# Recognition of HolC by a designed minibinder

The target is the DNA polymerase III chi subunit, HolC, from Desulfarculus.

Target sequence: MELEFVNLKQCGRAPGEAVARLAAWHWRQGARVLILAADPRQAAGLDALLWTFDPASFVPHALAGGADQADEPVLISQEPANLNHASVLIMTKPPASPQAVPPGFQRVIVLIPLEDGPDLHACRDCFRLARDQGLNPAHATSLPL

Starting binder sequence: MSEEEFEKKVDRFYKKIHKEGREIKDRVKTEEQERVYDEIIEILRGPLTEEDMERIDELMRQLKELLQ

Backbone model:
Amino acid sequence: MELEFVNLKQCGRAPGEAVARLAAWHWRQGARVLILAADPRQAAGLDALLWTFDPASFVPHALAGGADQADEPVLISQEPANLNHASVLIMTKPPASPQAVPPGFQRVIVLIPLEDGPDLHACRDCFRLARDQGLNPAHATSLPL
Amino acid sequence: MSEEEFEKKVDRFYKKIHKEGREIKDRVKTEEQERVYDEIIEILRGPLTEEDMERIDELMRQLKELLQ
Repeated sequence: MELEFVNLKQCGRAPGEAVARLAAWHWRQGARVLILAADPRQAAGLDALLWTFDPASFVPHALAGGADQADEPVLISQEPANLNHASVLIMTKPPASPQAVPPGFQRVIVLIPLEDGPDLHACRDCFRLARDQGLNPAHATSLPL
Repeated sequence: MSEEEFEKKVDRFYKKIHKEGREIKDRVKTEEQERVYDEIIEILRGPLTEEDMERIDELMRQLKELLQ
């Protein structure tokens, strides 16, 4: 498992735009992507954003729950289960620890929260724990798109 | 038409155009094909009206004719 923490503050991007850019990039590289949204409103916003942020990309995506969700190359879900056979997981809310990362993904991308607070502190603790456990977590300060 | 019904229409339209776009984007080669393709892309950058969807359908038909 490759674990990457994306610093939204240093990237200068809103969380939704960062997710959209990361999902589009990894899909273009031939990966299937699961986006784990924190709540239904965020999921709906990400779905809408993927239609318009880079229209020439034509990123195929859907919200989870449809009959054909297993066939979607990019799937937006609130369940941590690998519903679309994804190799890349994007987590919009940081896990409490490396052990809380859903299993079965080759690459896991965690967004570091923009705002100072408990989620940011938990995210930093998760990074430190991952490093101490030898997982060699990456810290990204720019996005590939 | 209700707002909910229109939103569903727009969603179905996006799905259709994205599927077609993925099938043709790498086939766009000539300057004329690129101009038609770029107009489709520019309309897709903003929120879609019914007129926009009709315009994109016509542009896509034109682009497909230019491709074969």

All structures and binding effects described here come from computation, not from measurement.

## Along the binder's first helix

Variant Y14I brings a large loss of predicted affinity against the starting design. Binder Y14 rests against target W51, and with isoleucine the complex can no longer be modelled reliably. A short, branched side chain probably cannot replace the broad contact between two aromatic rings.

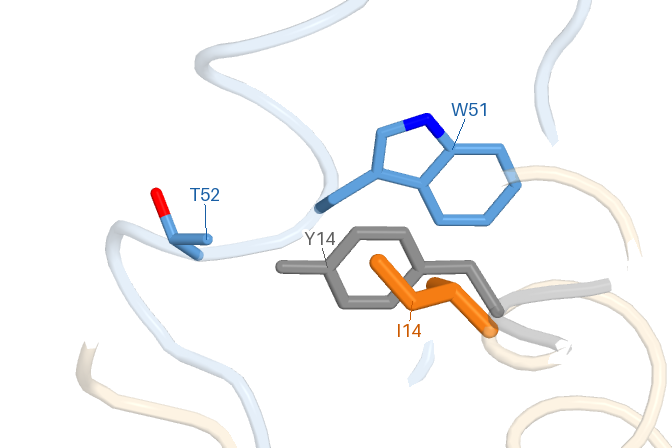
Y14I laid onto the earlier design's pose near target W51 and T52, with the old side chain gray, the new one orange and target residues blue. Dashes in these pictures mark polar contacts in a single prediction; only those that persist from model to model count as bonds in the text.

For D11K, the prediction is that binding improves. Binder D11 sits near the like charge of target D47, whereas lysine forms a salt bridge with D47 and also lies against target W51. Turning repulsion into attraction plausibly outweighs a weakened contact between binder L44 and target P55. D11K is carried forward.

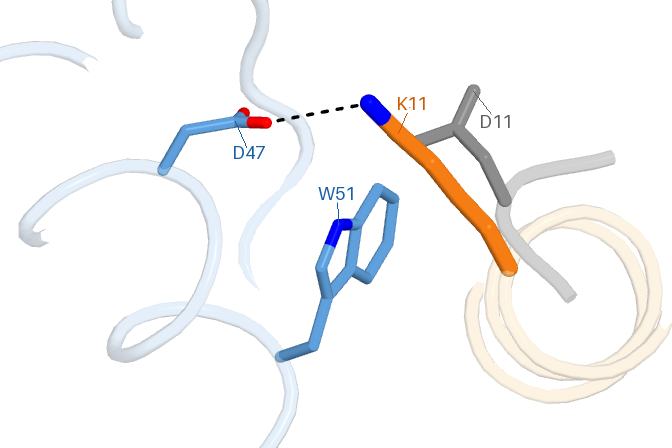
D11K with target D47 and W51.

K11H+I17P+K25Y is expected to lower affinity sharply, and no dependable binding arrangement emerges. The variant removes the new lysine, puts proline inside helix 1, and replaces binder K25, which touches target F58 and hydrogen bonds to the backbone of target A56. Proline tends to disrupt helices, but the three effects cannot be separated.

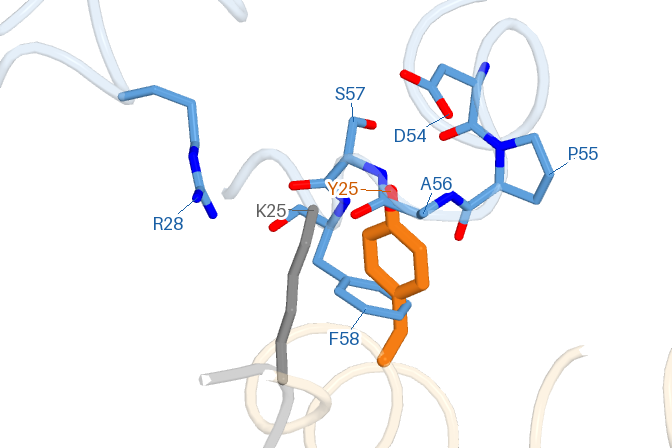
K25Y laid onto the earlier design's pose, with target R28 and D54 through F58.

Following D26N, the target is predicted to be bound far more weakly than by the best design so far. Binder D26 has no lasting contact with the target, yet the variant's placement becomes uncertain. The contacts do not explain this result.

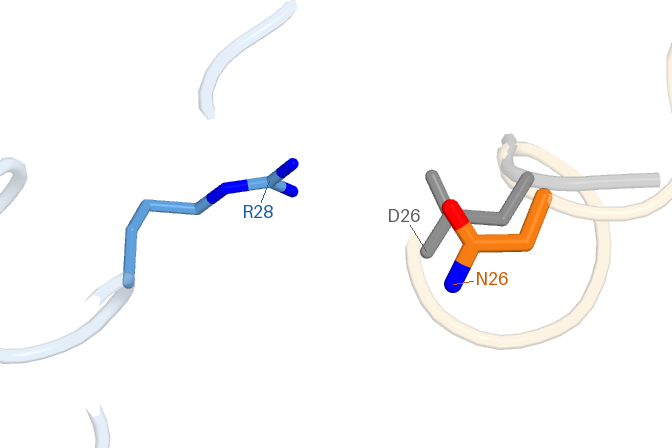
D26N laid onto the earlier design's pose, with target R28.

K25D is likely to be detrimental to binding. Aspartate turns a like-charge encounter with target R28 into a salt bridge and still touches target F58, but the hydrogen bond to the target A56 backbone disappears. The new charge pair apparently does not repay what the longer lysine provides.

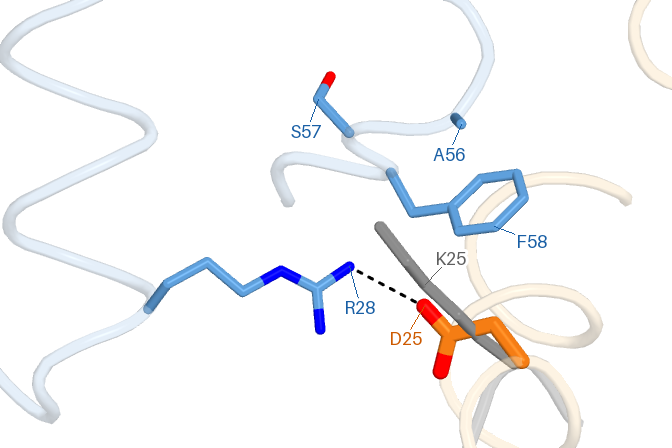
K25D with target R28, A56, S57 and F58.

## Around the target loop from P55 to P60

The computed outcome of R45H is a loss of affinity. Both arginine and histidine lie against target P55 from binder helix 2, so the contacts alone leave the difference unexplained.

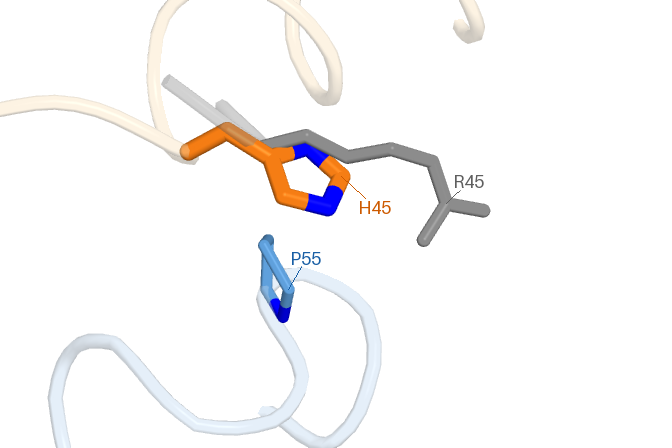
R45H with target P55.

Variant R22Q gives a steep fall in predicted affinity. Binder R22 contacts target W27, F58 and P60 and hydrogen bonds to the F58 backbone, while the glutamine variant has no well-defined position on the target. Arginine's reach and flat guanidinium group seem suited to lying among these rings while donating a hydrogen bond.

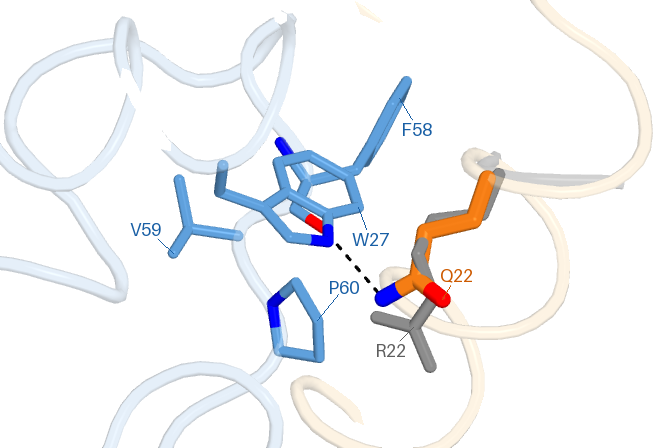
R22Q with target W27, F58, V59 and P60.

With I17V, modelled binding holds about level. Either side chain only grazes target F58, which may be why losing a carbon matters little. The substitution is not carried forward.

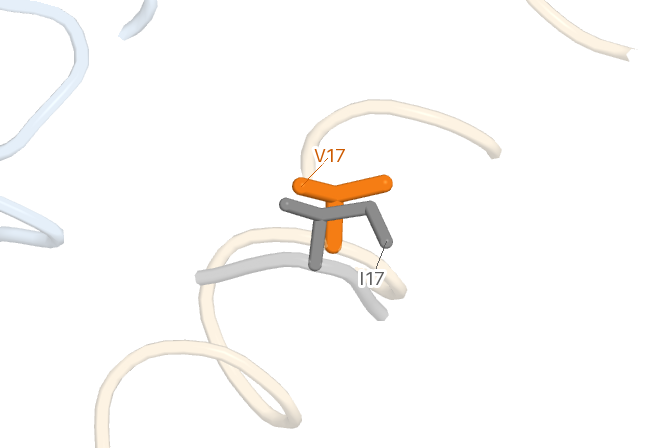
I17V, with no target residue close enough to be drawn.

L44K in the binder is expected to raise affinity. Leucine only brushes target P55, whereas lysine lies against P55 and F58 and hydrogen bonds to the target backbone at W51 and P55. Binder H18 also gains a hydrogen bond to the backbone of target V59. Lysine probably suits this site because its hydrocarbon stem offers nonpolar contact while its amino group reaches backbone carbonyls. The best design so far becomes D11K+L44K.

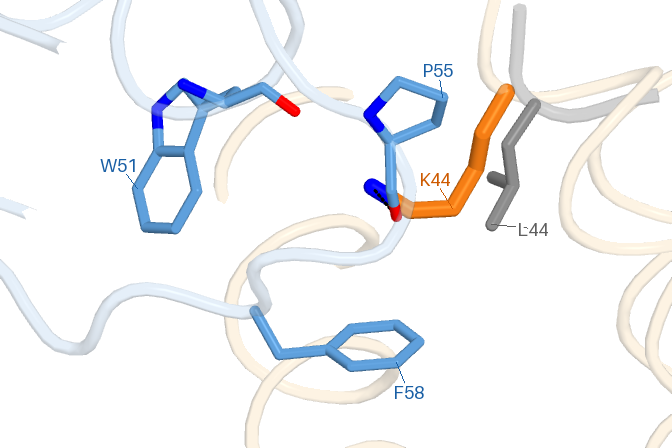
L44K with target W51, P55 and F58.

After R22W+Y37F+K44H, predicted binding is far poorer, and the complex has no reliable geometry. The substitutions replace binder R22 and K44, both hydrogen bonded to the target backbone, and remove the hydroxyl of binder Y37, a residue that touches target F58. The loss of R22 may suffice, given R22Q, but no substitution is isolated here.

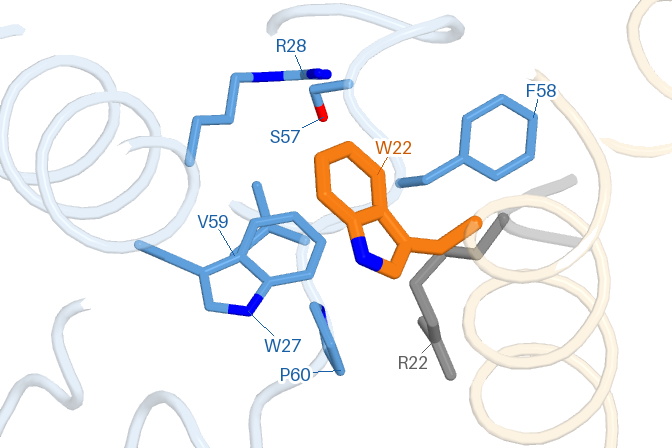
R22W with target W27, R28 and S57 through P60.

Relative to the best design so far, G21Q is likely to weaken binding. Glutamine makes contact with target F58, which glycine scarcely reaches. However, three binder residues lose hydrogen bonds to the target backbone: H18 to V59, K25 to A56, and K44 to W51. The added contact seems too little compensation for this rearrangement.

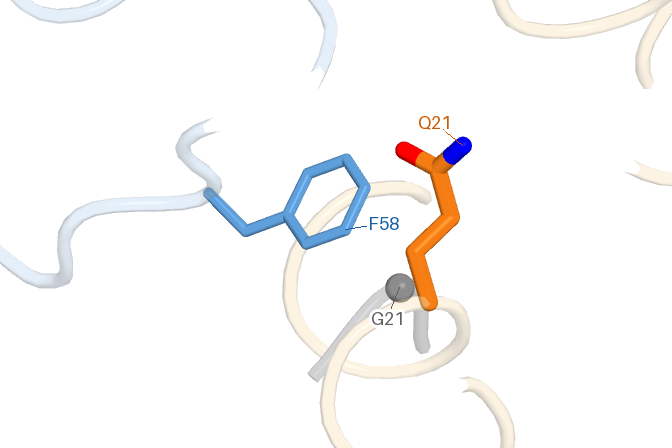
G21Q with target F58.

The modelled result of Y37H is a large loss of affinity. Tyrosine sits against target F58, but the smaller, more polar histidine hardly meets it. Binder K25 also loses its contacts with target A56 and F58, suggesting that the tyrosine helps seat this part of the interface.

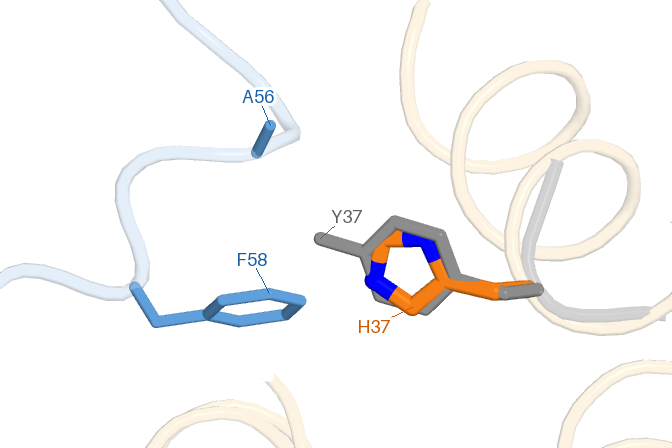
Y37H with target A56 and F58.

## The target's aromatic side chains

Variant H18V shows a large drop in predicted affinity. Binder H18 touches both target W51 and F58 and hydrogen bonds to the V59 backbone. Valine offers neither a ring nor a polar group, which may explain why no convincing complex is found.

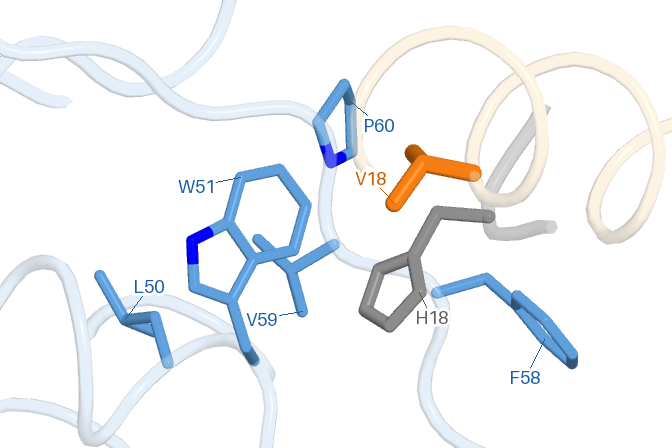
H18V with target L50, W51, F58, V59 and P60.

For Y14F+Y37R+I41T, computed binding worsens greatly and the binder's placement is unresolved. Beforehand, binder Y14 meets target W51, Y37 meets target F58, and I41 covers target P55, A56 and F58. Bringing charge and polarity to the largely nonpolar loop is a plausible cause, though each substitution's share is unknown.

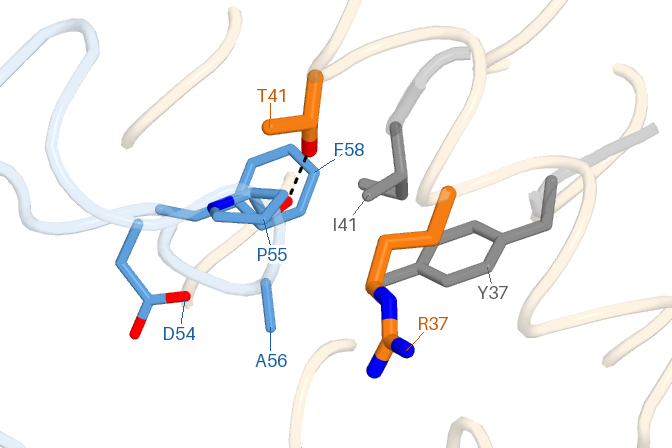
I41T and Y37R with target D54, P55, A56 and F58.

R22T is expected to reduce affinity severely. Threonine still touches target W27 and F58, but loses the P60 contact and the hydrogen bond to the F58 backbone. Together with R22Q, this suggests that a shorter, neutral side chain cannot do arginine's work, even if it is polar.

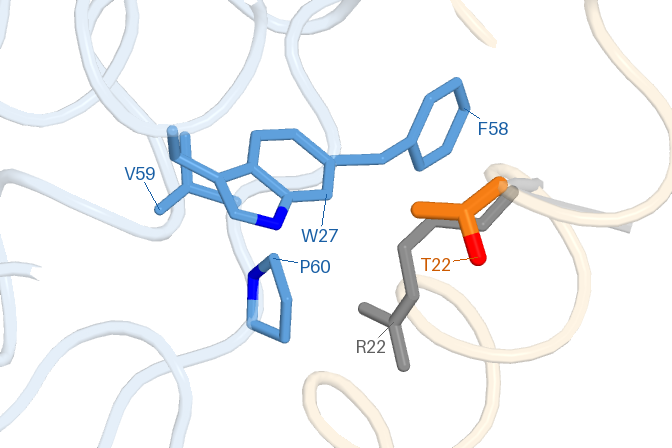
R22T with target W27, F58, V59 and P60.

Following H18Y, the target is predicted to be held much less well. Histidine's contacts with target W51, F58 and V59 give way to an uncertain arrangement. Since the larger tyrosine and the smaller valine both fare badly, the site appears to depend on histidine's particular size and hydrogen-bonding geometry.

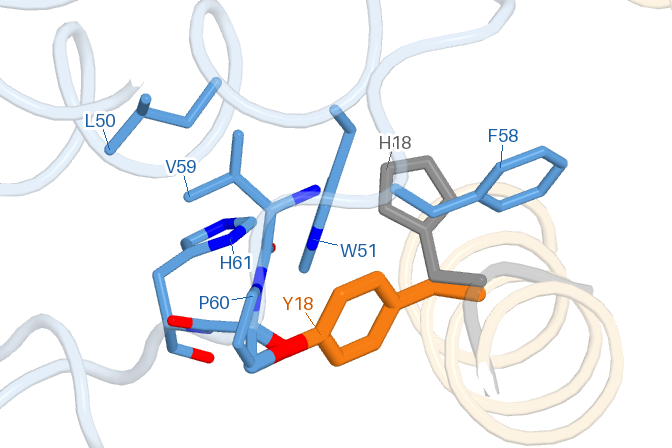
H18Y with target L50, W51 and F58 through H61.

## Beside target P55, F58 and R28

R45L is likely to be strongly detrimental to binding. Leucine keeps the contact with target P55, but neighbouring binder K44 loses its hydrogen bond to the target W51 backbone and its contact with F58. As with R45H, merely touching P55 seems insufficient to replace arginine.

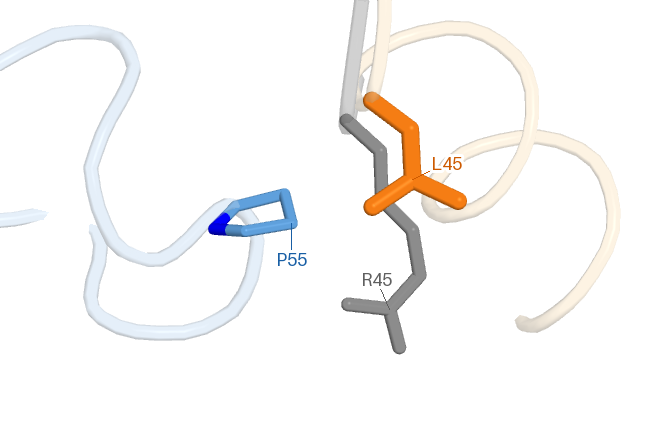
R45L with target P55.

The predicted outcome of G21M+K25E+G46A is an improvement in binding. Binder M21 rests against target F58, which glycine only skims. Binder E25 keeps an F58 contact and trades lysine's hydrogen bond to target A56 for a salt bridge with target R28. Position 46, in a binder loop, has no persistent contact before or after. Meanwhile, binder H18 loses its hydrogen bond to target V59, and binder K44 loses its hydrogen bond to target W51 and its F58 contact.

The related substitutions G21Q and K25D each lower predicted affinity, so the new contacts are not in themselves an explanation. Nonpolar methionine may suit F58 better than glutamine does, and glutamate may reach R28 more easily than aspartate. The gain can be credited only to the three substitutions together, and all are kept.

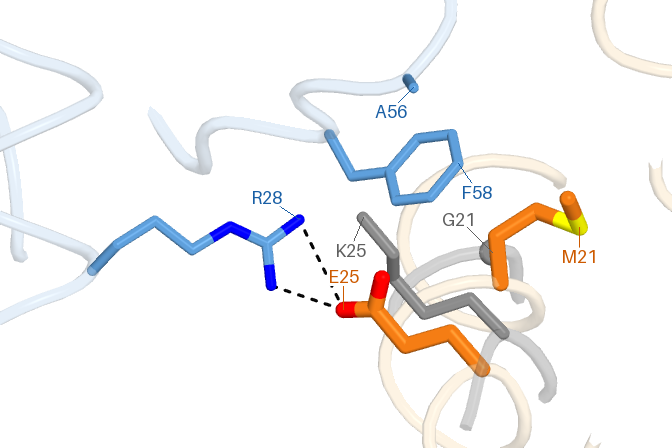
K25E and G21M with target R28, A56 and F58.

## The interface as a whole

The best design overall is D11K+G21M+K25E+L44K+G46A. It is predicted to bind far better than the starting design, and its interface is modelled with confidence.

Final binder sequence: MSEEEFEKKVKRFYKKIHKEMREIEDRVKTEEQERVYDEIIEIKRAPLTEEDMERIDELMRQLKELLQ

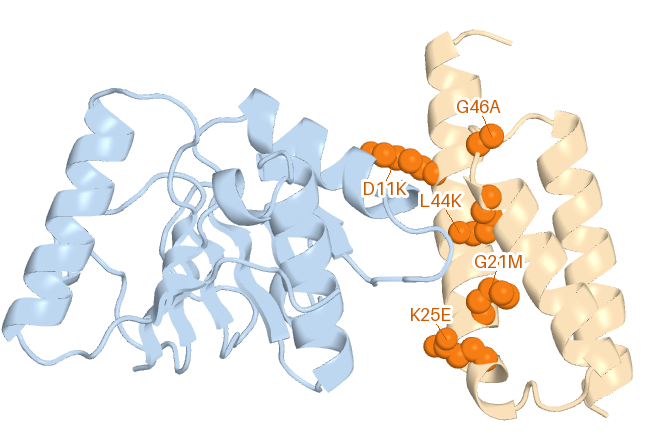
The final complex, with the target pale blue, the binder pale orange and the side chains that differ from the start as orange spheres.

The predictions favor a binder that covers target W51 and F58 and donates hydrogen bonds to the nearby loop backbone. On helix 1, they favor aromatic Y14 against target W51 and T52, histidine at 18 against W51 and F58, and arginine at 22 reaching W27, F58 and P60. On helix 2, they favor lysine at 44 for the target P55 backbone and arginine at 45 against that proline. Binder K15 and nonpolar I41 add contacts, though neither is tested alone. Lysine at binder position 11 is preferred opposite target D47, while methionine at 21 and glutamate at 25 are supported only in combination with alanine at 46.

The predictions disfavor a negative charge at binder position 11, glutamine at 21, aspartate at 25, and every tested replacement of Y14, H18, R22 and R45. They also favor keeping binder D26 and Y37, although neither makes a steady target contact in the final model.